# Reading a minibinder's interface with RlmN

The binder covers a broad surface of RlmN, a probable dual-specificity RNA methyltransferase from Lentisphaerota, reaching across strands, loops and short helical stretches. It is a 64-residue protein with three helices.

Target: MRRTTTSIRPGSKRNAKNWSSPLSVEVPKKPFLAGSLREELAAWCVKECMAKFRANQIAEWLYKHGVIDPAEMKNLPLPLRGMLDSRFYAPGSRVTETAGTPGGTEKLLLELFDGETIEMVLIPGREERLTFCLSTQVGCPVQCLFCASGRGGLVRNLSAGEMVEEFLLGSRRAGRRPDNIVFMGIGEGLLNFDELQKTLHILSAPEYFGMSPRRITVSTSGYVPGMLKFAELGKEYTLAISLHAPDDDTRAKIIPGKVRYPISEIMAAADRYLEKAGRMVTLEYTLLDGINDSPAAAQKMARLAREHHAKINLIPYNATDSKFRRPSPKAIAEFEKMISDAGAHVTVRTERGSENAAACGQLRARHGKHRAEKN

Starting binder: GDDDDEFDDEDREILEIFRAEFPDDPLLQNVLRAFENGDPEGFVEAFLIFFKSWTAKIFLKYFS

A model of the two together, with the target as the first chain:
């Protein structure tokens, strides 16, 4: 039983657990065909007085061939294809808009079954690698003062069916499956644990899509209860933690007290993840000039990473027209070197040239301007 | 202060920095509304969405 309290302070146990307002999925009028487990399809076939082998045929279309639309499932009888089309969303989501450049990052806007929208991103990398960035929750659109949720911008969780549709629709758009998935879109995915868990199973299990768990990343802002549940799965998914500071005092300059768990609790959860999943967590660290980039911060990060067997991923701040400041190249190099010299695992992400960074910022500004002018 | 229900001065400072940095960001506007309304649960939810969106955009620039 959650205790409802209005007391919110940094380091308070009650403050750290006030992440207690559960979001729900929207209850659809009919189930999603994508994201149905093989046993659920079998139970449906039995309920409809059909042979169980029909469930295997449907699952093969979904999970081996990546086909959602029953009309394309040519080895099924026409009456069964009609039943699938009428009894399921197949699909419930549609790509309504795309933005991007040839050979570069491409954003897809998806309209969901209930009229809400989400984004997903197709991200090409070196040597023809492809990464999908997927969302786990629905956020409120621009001007959402009329949104009745009262939840500060979240509308609802995505269902497993909706997240599997992101994967399948993105794969169809790209003409192939991704090499990597990162759940770094809208939402704190560990607040949507049950649907995320089902999605991760379908993405990784051999009887479904069969992606290596090591190629699937779940990102968290340090939601400790969700991290502990995630650890208990015992699967080798990658866990990335948006830490951004070496100690609680520094972290308080970036993240409000009502949202923070103590770093000691976050790292205890990371230790549990290492124990159960056998994977080192990755500590994400955005370098911000004059805030978290001191030599003392580097020394503290190195100790933290060594003590907890974690990796550090340094991400120099890279927004254009920003009040936050990117540290100098020398400061970034010194920060990395201090961590590396102390024996901790560290990488630095470097931008793919200044033109790519400017293009991303300009694309975002253009999308915001177009929406404001059309409204 | 002594009232655990109130946002403290550090929280206000962080939000003023973000307001200056992202004056037109609709996700941040949701955070600011929850703060102004004194809605701690709404604030946590809104900030998580905003913060994850912000850090994801930083991360994504290293792929393009």
């Amino acid at each position: 039983m959650r205790r409802t309290t209005t007391s919110i302070r940094p380091g308070s146990k009650r403050n750290a657990k006030n992440w207690s307002s559960p979001l729900s999925v929207e209850v659809p009028k009919k189930p999603f065909l994508a994201g149905s487990l093989r046993e659920e399809l079998a139970a449906w076939c039995v309920k409809e007085c059909m042979a169980k082998f029909r469930a295997n045929q449907i699952a093969e279309w979904l999970y081996k061939h990546g086909v959602i639309d029953p009309a394309e499932m040519k080895n099924l009888p026409l009456p069964l294809r009609g039943m699938l089309d009428s009894r399921f969303y197949a699909p419930g989501s549609r790509v309504t808009e795309t933005a991007g450049t040839p050979g570069g990052t491409e954003k897809l806007l998806l309209e969901l079954f209930d009229g809400e929208t989400i984004e997903m991103v197709l991200i090409p990398g070196r040597e023809e690698r492809l990464t999908f960035c997927l969302s786990t929750q629905v956020g409120c659109p621009v001007q959402c003062l009329f949104c009745a949720s009262g939840r500060g911008g979240l509308v609802r969780n995505l269902s497993a069916g909706e997240m599997v549709e992101e994967f399948l629709l993105g794969s169809r758009r790209a003409g192939r499956r991704p090499d990597n998935i990162v759940f770094m879109g809208i939402g704190e995915g560990l607040l949507n644990f049950d649907e995320l868990q089902k999605t991760l199973h379908i993405l990784s299990a051999p009887e479904y899509f069969g992606m290596s768990p090591r190629r699937i990343t779940v990102s968290t802002s340090g939601y400790v209860p969700g991290m502990l549940k995630f650890a208990e799965l015992g699967k080798e998914y990658t866990l990335a933690i948006s830490l951004h500071a070496p100690d609680d005092d520094t972290r308080a300059k970036i993240i409000p007290g009502k949202v923070r768990y103590p770093i000691s609790e976050i790292m205890a959860a990371a230790d549990r993840y290492l124990e159960k999943a056998g994977r080192m967590v990755t500590l994400e660290y955005t370098l911000l000039d004059g805030i978290n980039d001191s030599p003392a911060a580097a020394q503290k990060m190195a100790r933290l990473a060594r003590e907890h067997h974690a990796k550090i991923n340094l991400i120099p701040y890279n927004a254009t027209d920003s009040k936050f400041r990117r540290p100098s190249p020398k400061a970034i190099a010194e920060f990395e070197k201090m961590i590396s010299d102390a024996g901790a695992h560290v990488t630095v992400r470097t931008e793919r040239g200044s033109e790519n960074a400017a293009a991303c910022g300009q694309l975002r500004a253009r999308h915001g301007k177009h929406r404001a002018e059309k409204n | 202060g002594d009232d655990d229900d109130e946002f403290d001065d550090e929280d206000r400072e962080i939000l003023e920095i973000f307001r200056a940095e992202f004056p037109d960001d609709p996700l941040l506007q949701n955070v600011l509304r929850a703060f102004e309304n004194g809605d701690p649960e709404g604030f946590v939810e809104a900030f998580l969405i905003f913060f994850k969106s912000w850090t994801a955009k930083i991360f994504l620039k290293y792929f393009s």

Every structure here is a computed model, and every outcome a prediction rather than a measurement. Each mutant is compared with the reference, the best design up to that point, and swaps always refer to the binder.

## Helix 3 and the tail

Problem: A20 has no steady target contact, while K52 hydrogen-bonds to the target's G187 and S219 and forms a salt bridge with its E188. Would an A20E, K52P mutant be expected to outbind the reference?

Solution: Probably not; it would fall short, and the model cannot place it reliably. Proline lacks a backbone NH and may disrupt helix 3, though A20E could contribute.

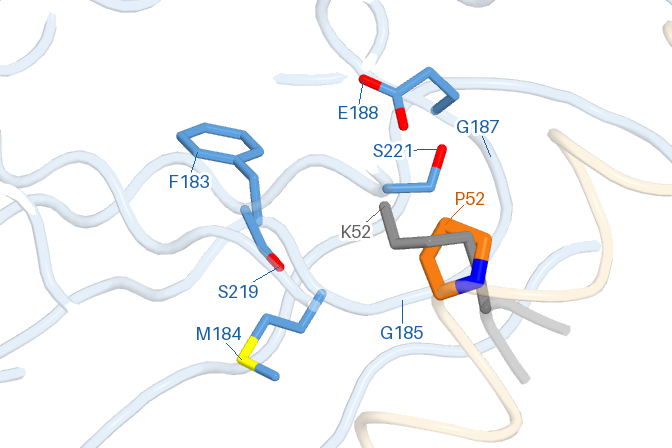
K52P near target G187, E188 and S219, with the old side chain gray, the new one orange and target residues blue. Here and below, any dashes link polar atoms that lie close in one sampled model; the description keeps to bonds found in a majority of the models.

Problem: In the tail, Y62 contacts target residues including I315, P316, R349 and T350. Is complex formation predicted to be favored or disfavored by Y62L?

Solution: Neither, so the reference stays. Leucine keeps only R349 and T350, suggesting that the ring's wider contacts are dispensable.

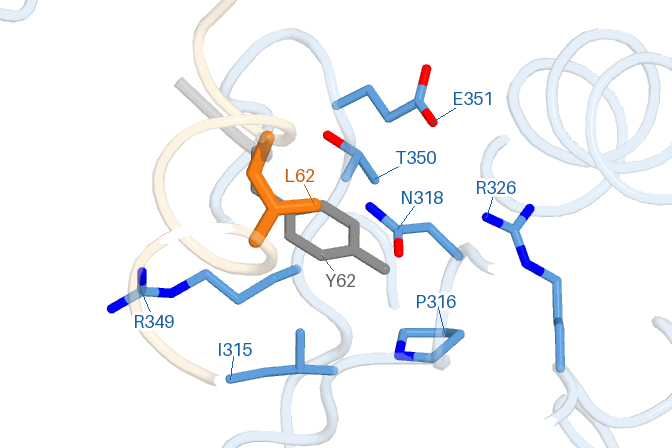
Y62L near target I315, P316, R349 and T350.

Problem: L60, at the end of helix 3, rests on the target's I123. How would predicted binding shift with L60F?

Solution: It would probably strengthen, and this mutant becomes the reference. Phenylalanine keeps I123 and adds the target's C133, plausibly covering more of a hydrophobic patch.

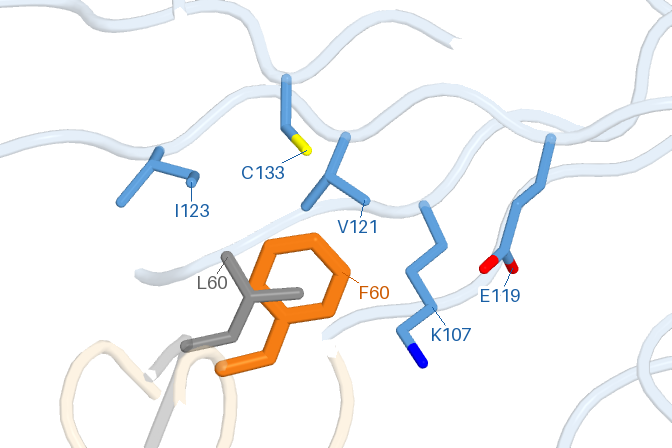
L60F near target V121, I123 and C133.

Problem: E41 grazes the target's N18, and F47 lies against its P256 and V259. Are E41S and F47Y a predicted help, a hindrance, or neither?

Solution: A hindrance. Y47 hydrogen-bonds to the backbone of target I254 and S41 remains peripheral, but the binder shifts and loses contacts with target Y317. Accommodating the hydroxyl may cost more than its bond returns, although neither swap is tested alone.

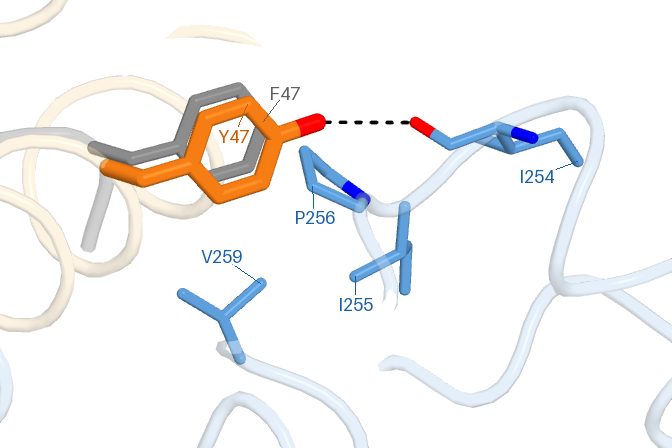
F47Y near target I254, I255, P256 and V259.

Problem: K52 now contacts the target's G187 and S219, and Y62 its I315, P316, R349 and T350. Does modelled binding survive K52N and Y62L intact?

Solution: Yes, and it improves, so both swaps are kept. The binder repositions, N52 hydrogen-bonds to target S219 and the G187 backbone, and L62 only brushes target V121. A short amide may suit this polar site better than a long lysine. The earlier neutrality of Y62L points toward K52N, though that comparison lacked F60.

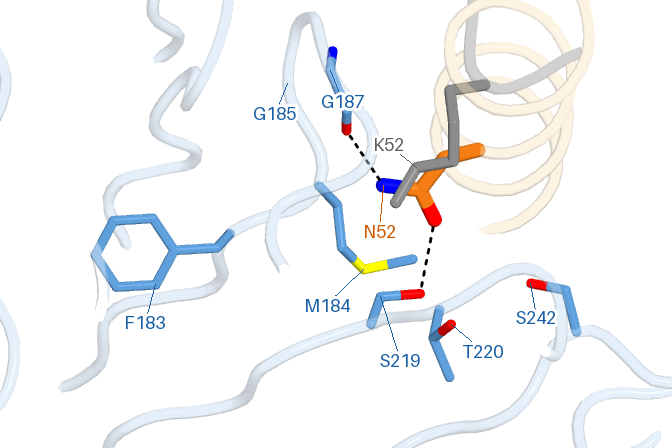
K52N near target G187, S219, T220 and S242.

## Helix 2 and the neighboring helices

Problem: F18 meets the target's F324, L27 its G139 and I186, and F47 its I255, P256 and V259; A46 skims its W19. Are F18W, L27Y, A46W and F47M likely to harm binding?

Solution: Yes, the predicted harm is large, and no dependable binding arrangement emerges. Three side chains grow, which could crowd the interface or the binder's core, but the cause cannot be isolated.

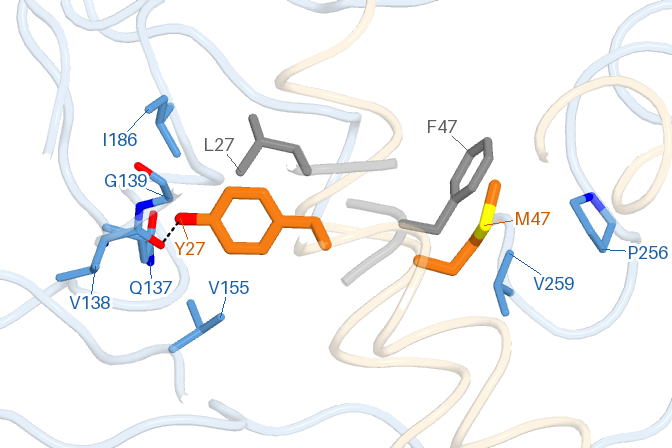
L27Y and F47M near target G139, I186, P256 and V259.

Problem: D8 makes no lasting target contact, and N30 and E45 make only glancing ones. F59 lies against the target's M184, E284 and I315. Would a D8T, N30F, E45P, F59K mutant be expected to beat the reference?

Solution: Most likely, yes, and all four swaps carry forward. In a shifted pose, F30 covers target C140, G153 and V155, while P45 meets target W19, P22 and L23. K59 keeps the old ring's neighbors and forms a salt bridge with E284, despite the target's positive R349 nearby. T8 stays off the interface. Nonpolar packing and charge pairing may both contribute.

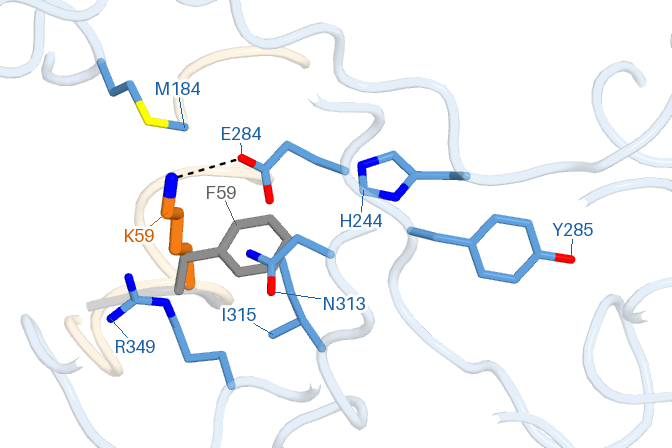
F59K near target M184, E284, I315 and R349.

## Helix 1 and the far end of helix 3

Problem: I14 sits against target K253 through P256, and K59 pairs with target E284. Do the models favor or disfavor the complex after I14L and K59Y?

Solution: They strongly disfavor it. L14 keeps the same neighbors, while Y59 retains target M184 and I315 but loses the salt bridge. That loss is a plausible cause, though leucine's different shape may also matter.

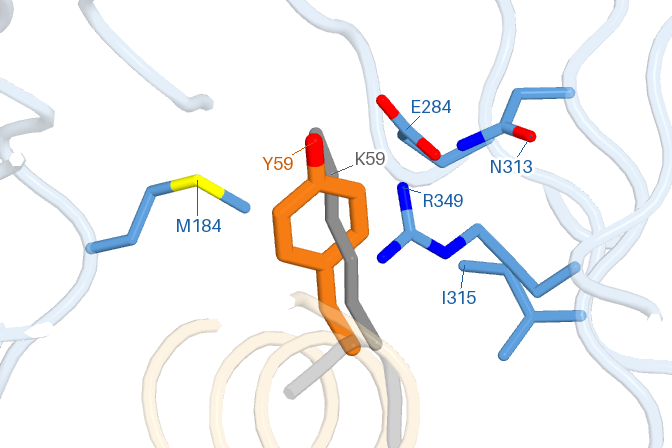
K59Y near target M184, E284, I315 and R349.

Problem: A56 touches the target's M184, and I58 its T286, I315 and Y317. How would predicted binding shift with A56L and I58V?

Solution: It would likely weaken sharply. L56 adds target C133. V58 gains a backbone hydrogen bond to target N318 but gives up T286 and I315, and the binder's L48 loses its backbone bond to target S221. Extra bulk at 56, less at 58, or both may unseat the helix.

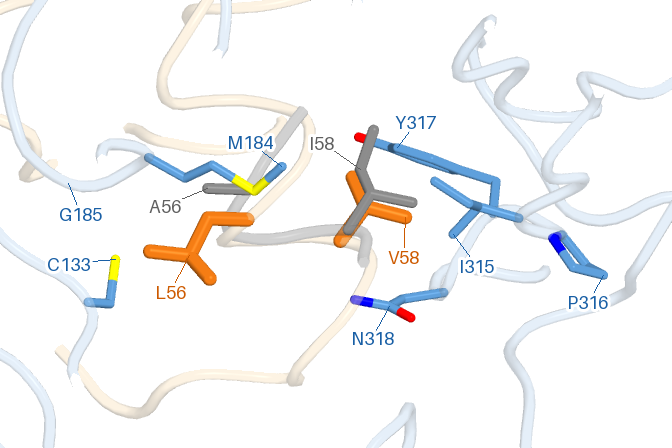
I58V and A56L near target C133, M184, I315 and Y317.

Problem: D3 has no steady target partner, and R33 grazes target C140 and G153. I14 meets target K253 through P256, and I58 target T286, I315 and Y317. What is the predicted verdict on D3Q, I14V, R33G and I58Y?

Solution: A major hindrance. The pose shifts, V14 keeps its neighbors, and Q3 and G33 make no steady contact. Y58 retains only Y317, so the ring may fit poorly, while glycine could also destabilize helix 2.

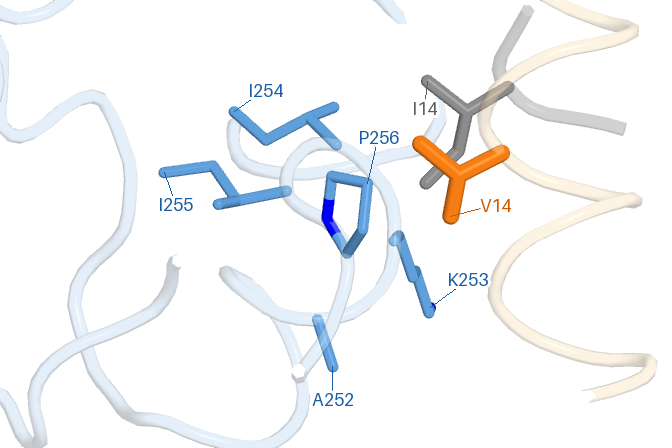
I14V near target K253, I254, I255 and P256.

## The rim and the center of the interface

Problem: In the binder's opening loop, D3 makes no steady contact and E6 brushes target K258. Does modelled binding survive D3E and E6F?

Solution: Yes, intact but no better, so neither is kept. E3 remains free, while F6 contacts K258 and hydrogen-bonds to it through the backbone. The binder's V44 loses K258, so the gain may be merely an exchange.

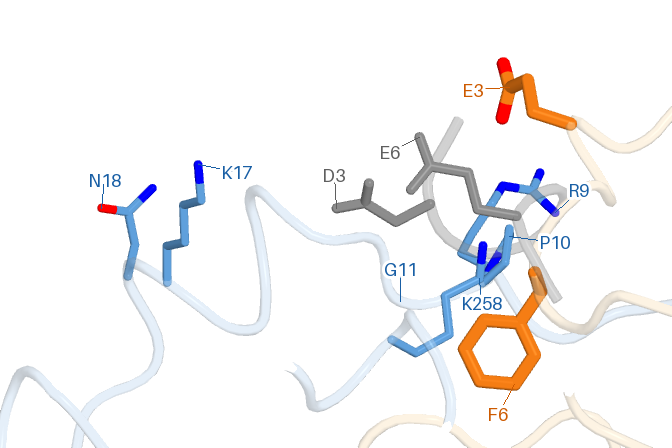
E6F and D3E near target K17, N18 and K258.

Problem: F18 touches target F324, and V44 target W19, K258 and V259. L48 meets target E188, L191 and V259, while F51 spans target S221, S242, H244, I254 and I255. Are F18Y, V44T, L48M and F51I likely to be harmful?

Solution: Yes, weaker binding is predicted. Y18 hydrogen-bonds to the target's I254 backbone and M48 adds its Y223, but T44 hardly engages and I51 keeps only I255. Lost packing at 44 and 51 may outweigh the additions.

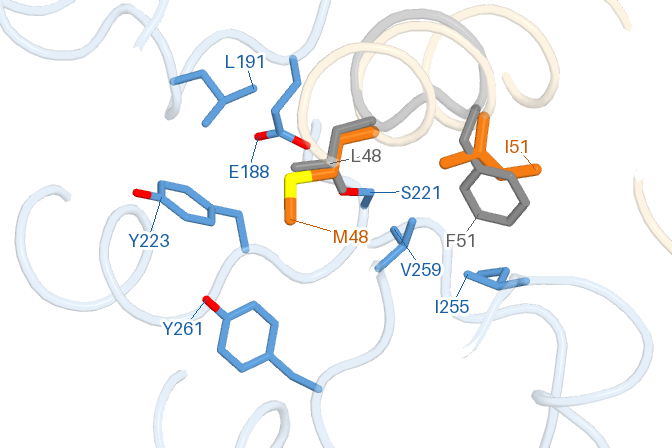
L48M and F51I near target L191, S221, Y223 and I255.

Problem: F22 and E41 lightly touch target Y317 and P22, respectively. Would an F22I, E41K mutant be expected to beat the reference?

Solution: Probably not; it would bind less well. I22 has no steady contact, and K41 makes a backbone hydrogen bond to target W19. The binder shifts, separating its L48 from target V259 and its I49 from target I186. The swapped residues' own contacts do not explain the decline.

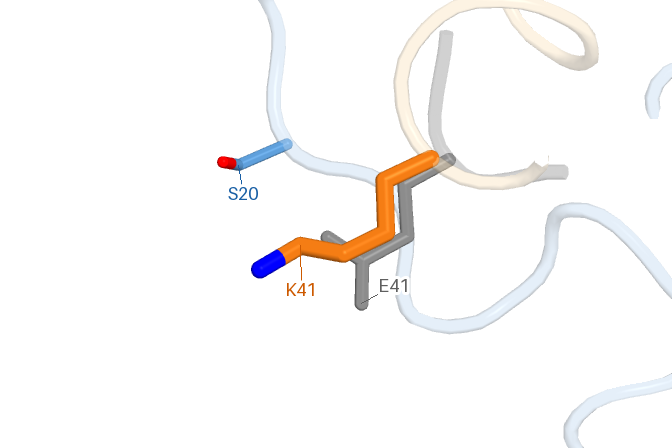
E41K near target S20.

Problem: E41 skims target P22, while I58 nestles against target T286, I315 and Y317. Is the modelled complex favored or disfavored by E41L and I58K?

Solution: Strongly disfavored. L41 stays marginal, and K58 keeps Y317 and hydrogen-bonds to target N318 but abandons T286 and I315. Valine and tyrosine lost those same partners, suggesting that isoleucine's shape matters, though each came with other swaps.

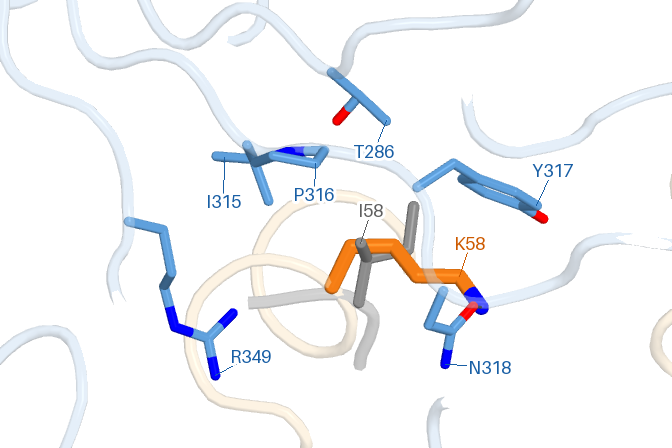
I58K near target T286, I315, Y317 and N318.

Problem: E21 hydrogen-bonds to target Y317, and F30 covers target C140, G153 and V155. How would predicted binding shift with E21D and F30Y?

Solution: It would probably not shift, and the reference stands. The shorter D21 loses the bond, while Y30 keeps G153 and V155 but not C140. Both sites appear to tolerate these conservative changes.

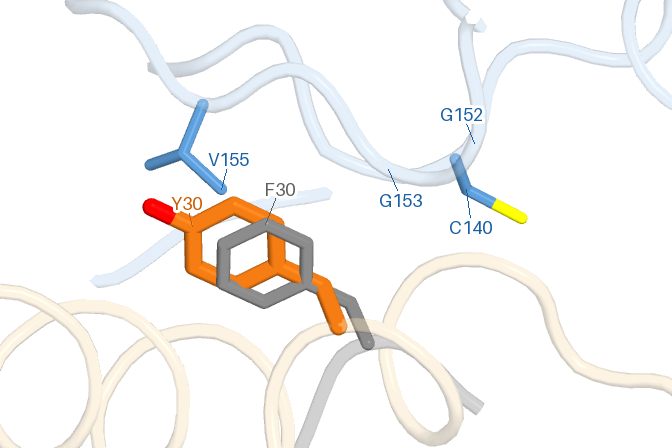
F30Y near target C140, G153 and V155.

## What this surface wants

The best design carries D8T, N30F, E45P, K52N, F59K, L60F and Y62L. It has a confidently modelled interface and is predicted to bind far better than the starting binder.

Final binder: GDDDDEFTDEDREILEIFRAEFPDDPLLQFVLRAFENGDPEGFVPAFLIFFNSWTAKIKFKLFS

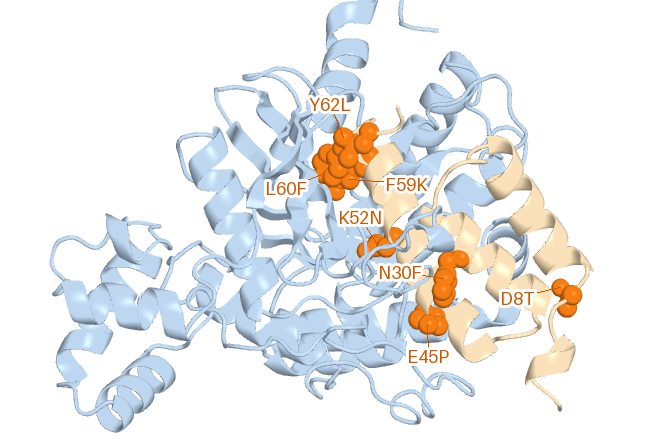
The final complex, with the target pale blue, the binder pale orange and side chains that differ from the start as orange spheres.

The predictions favor an interface carried by helix 3. Nonpolar binder residues V44, F47, L48 and F51 follow the target surface around I255, V259 and L191, supported by I14 from helix 1. Isoleucine at 58 fits target T286, I315 and Y317, and phenylalanine at 60 suits the patch around target I123. A ring at 30 and proline at 45 add packing, though their individual worth is untested.

Between the nonpolar contacts, the models favor matched polar groups: a short amide at 52 for target G187, S219 and S242, and lysine at 59 for target E284. Binder positions 3, 6 and 62 look more forgiving.

They argue against proline at 52, replacing I58, removing the charge at 59, shrinking F51 or enlarging several side chains together, although all this evidence comes from combined swaps. Above all, the predictions favor keeping helix 3 seated over gaining a hydrogen bond at the expense of its packing.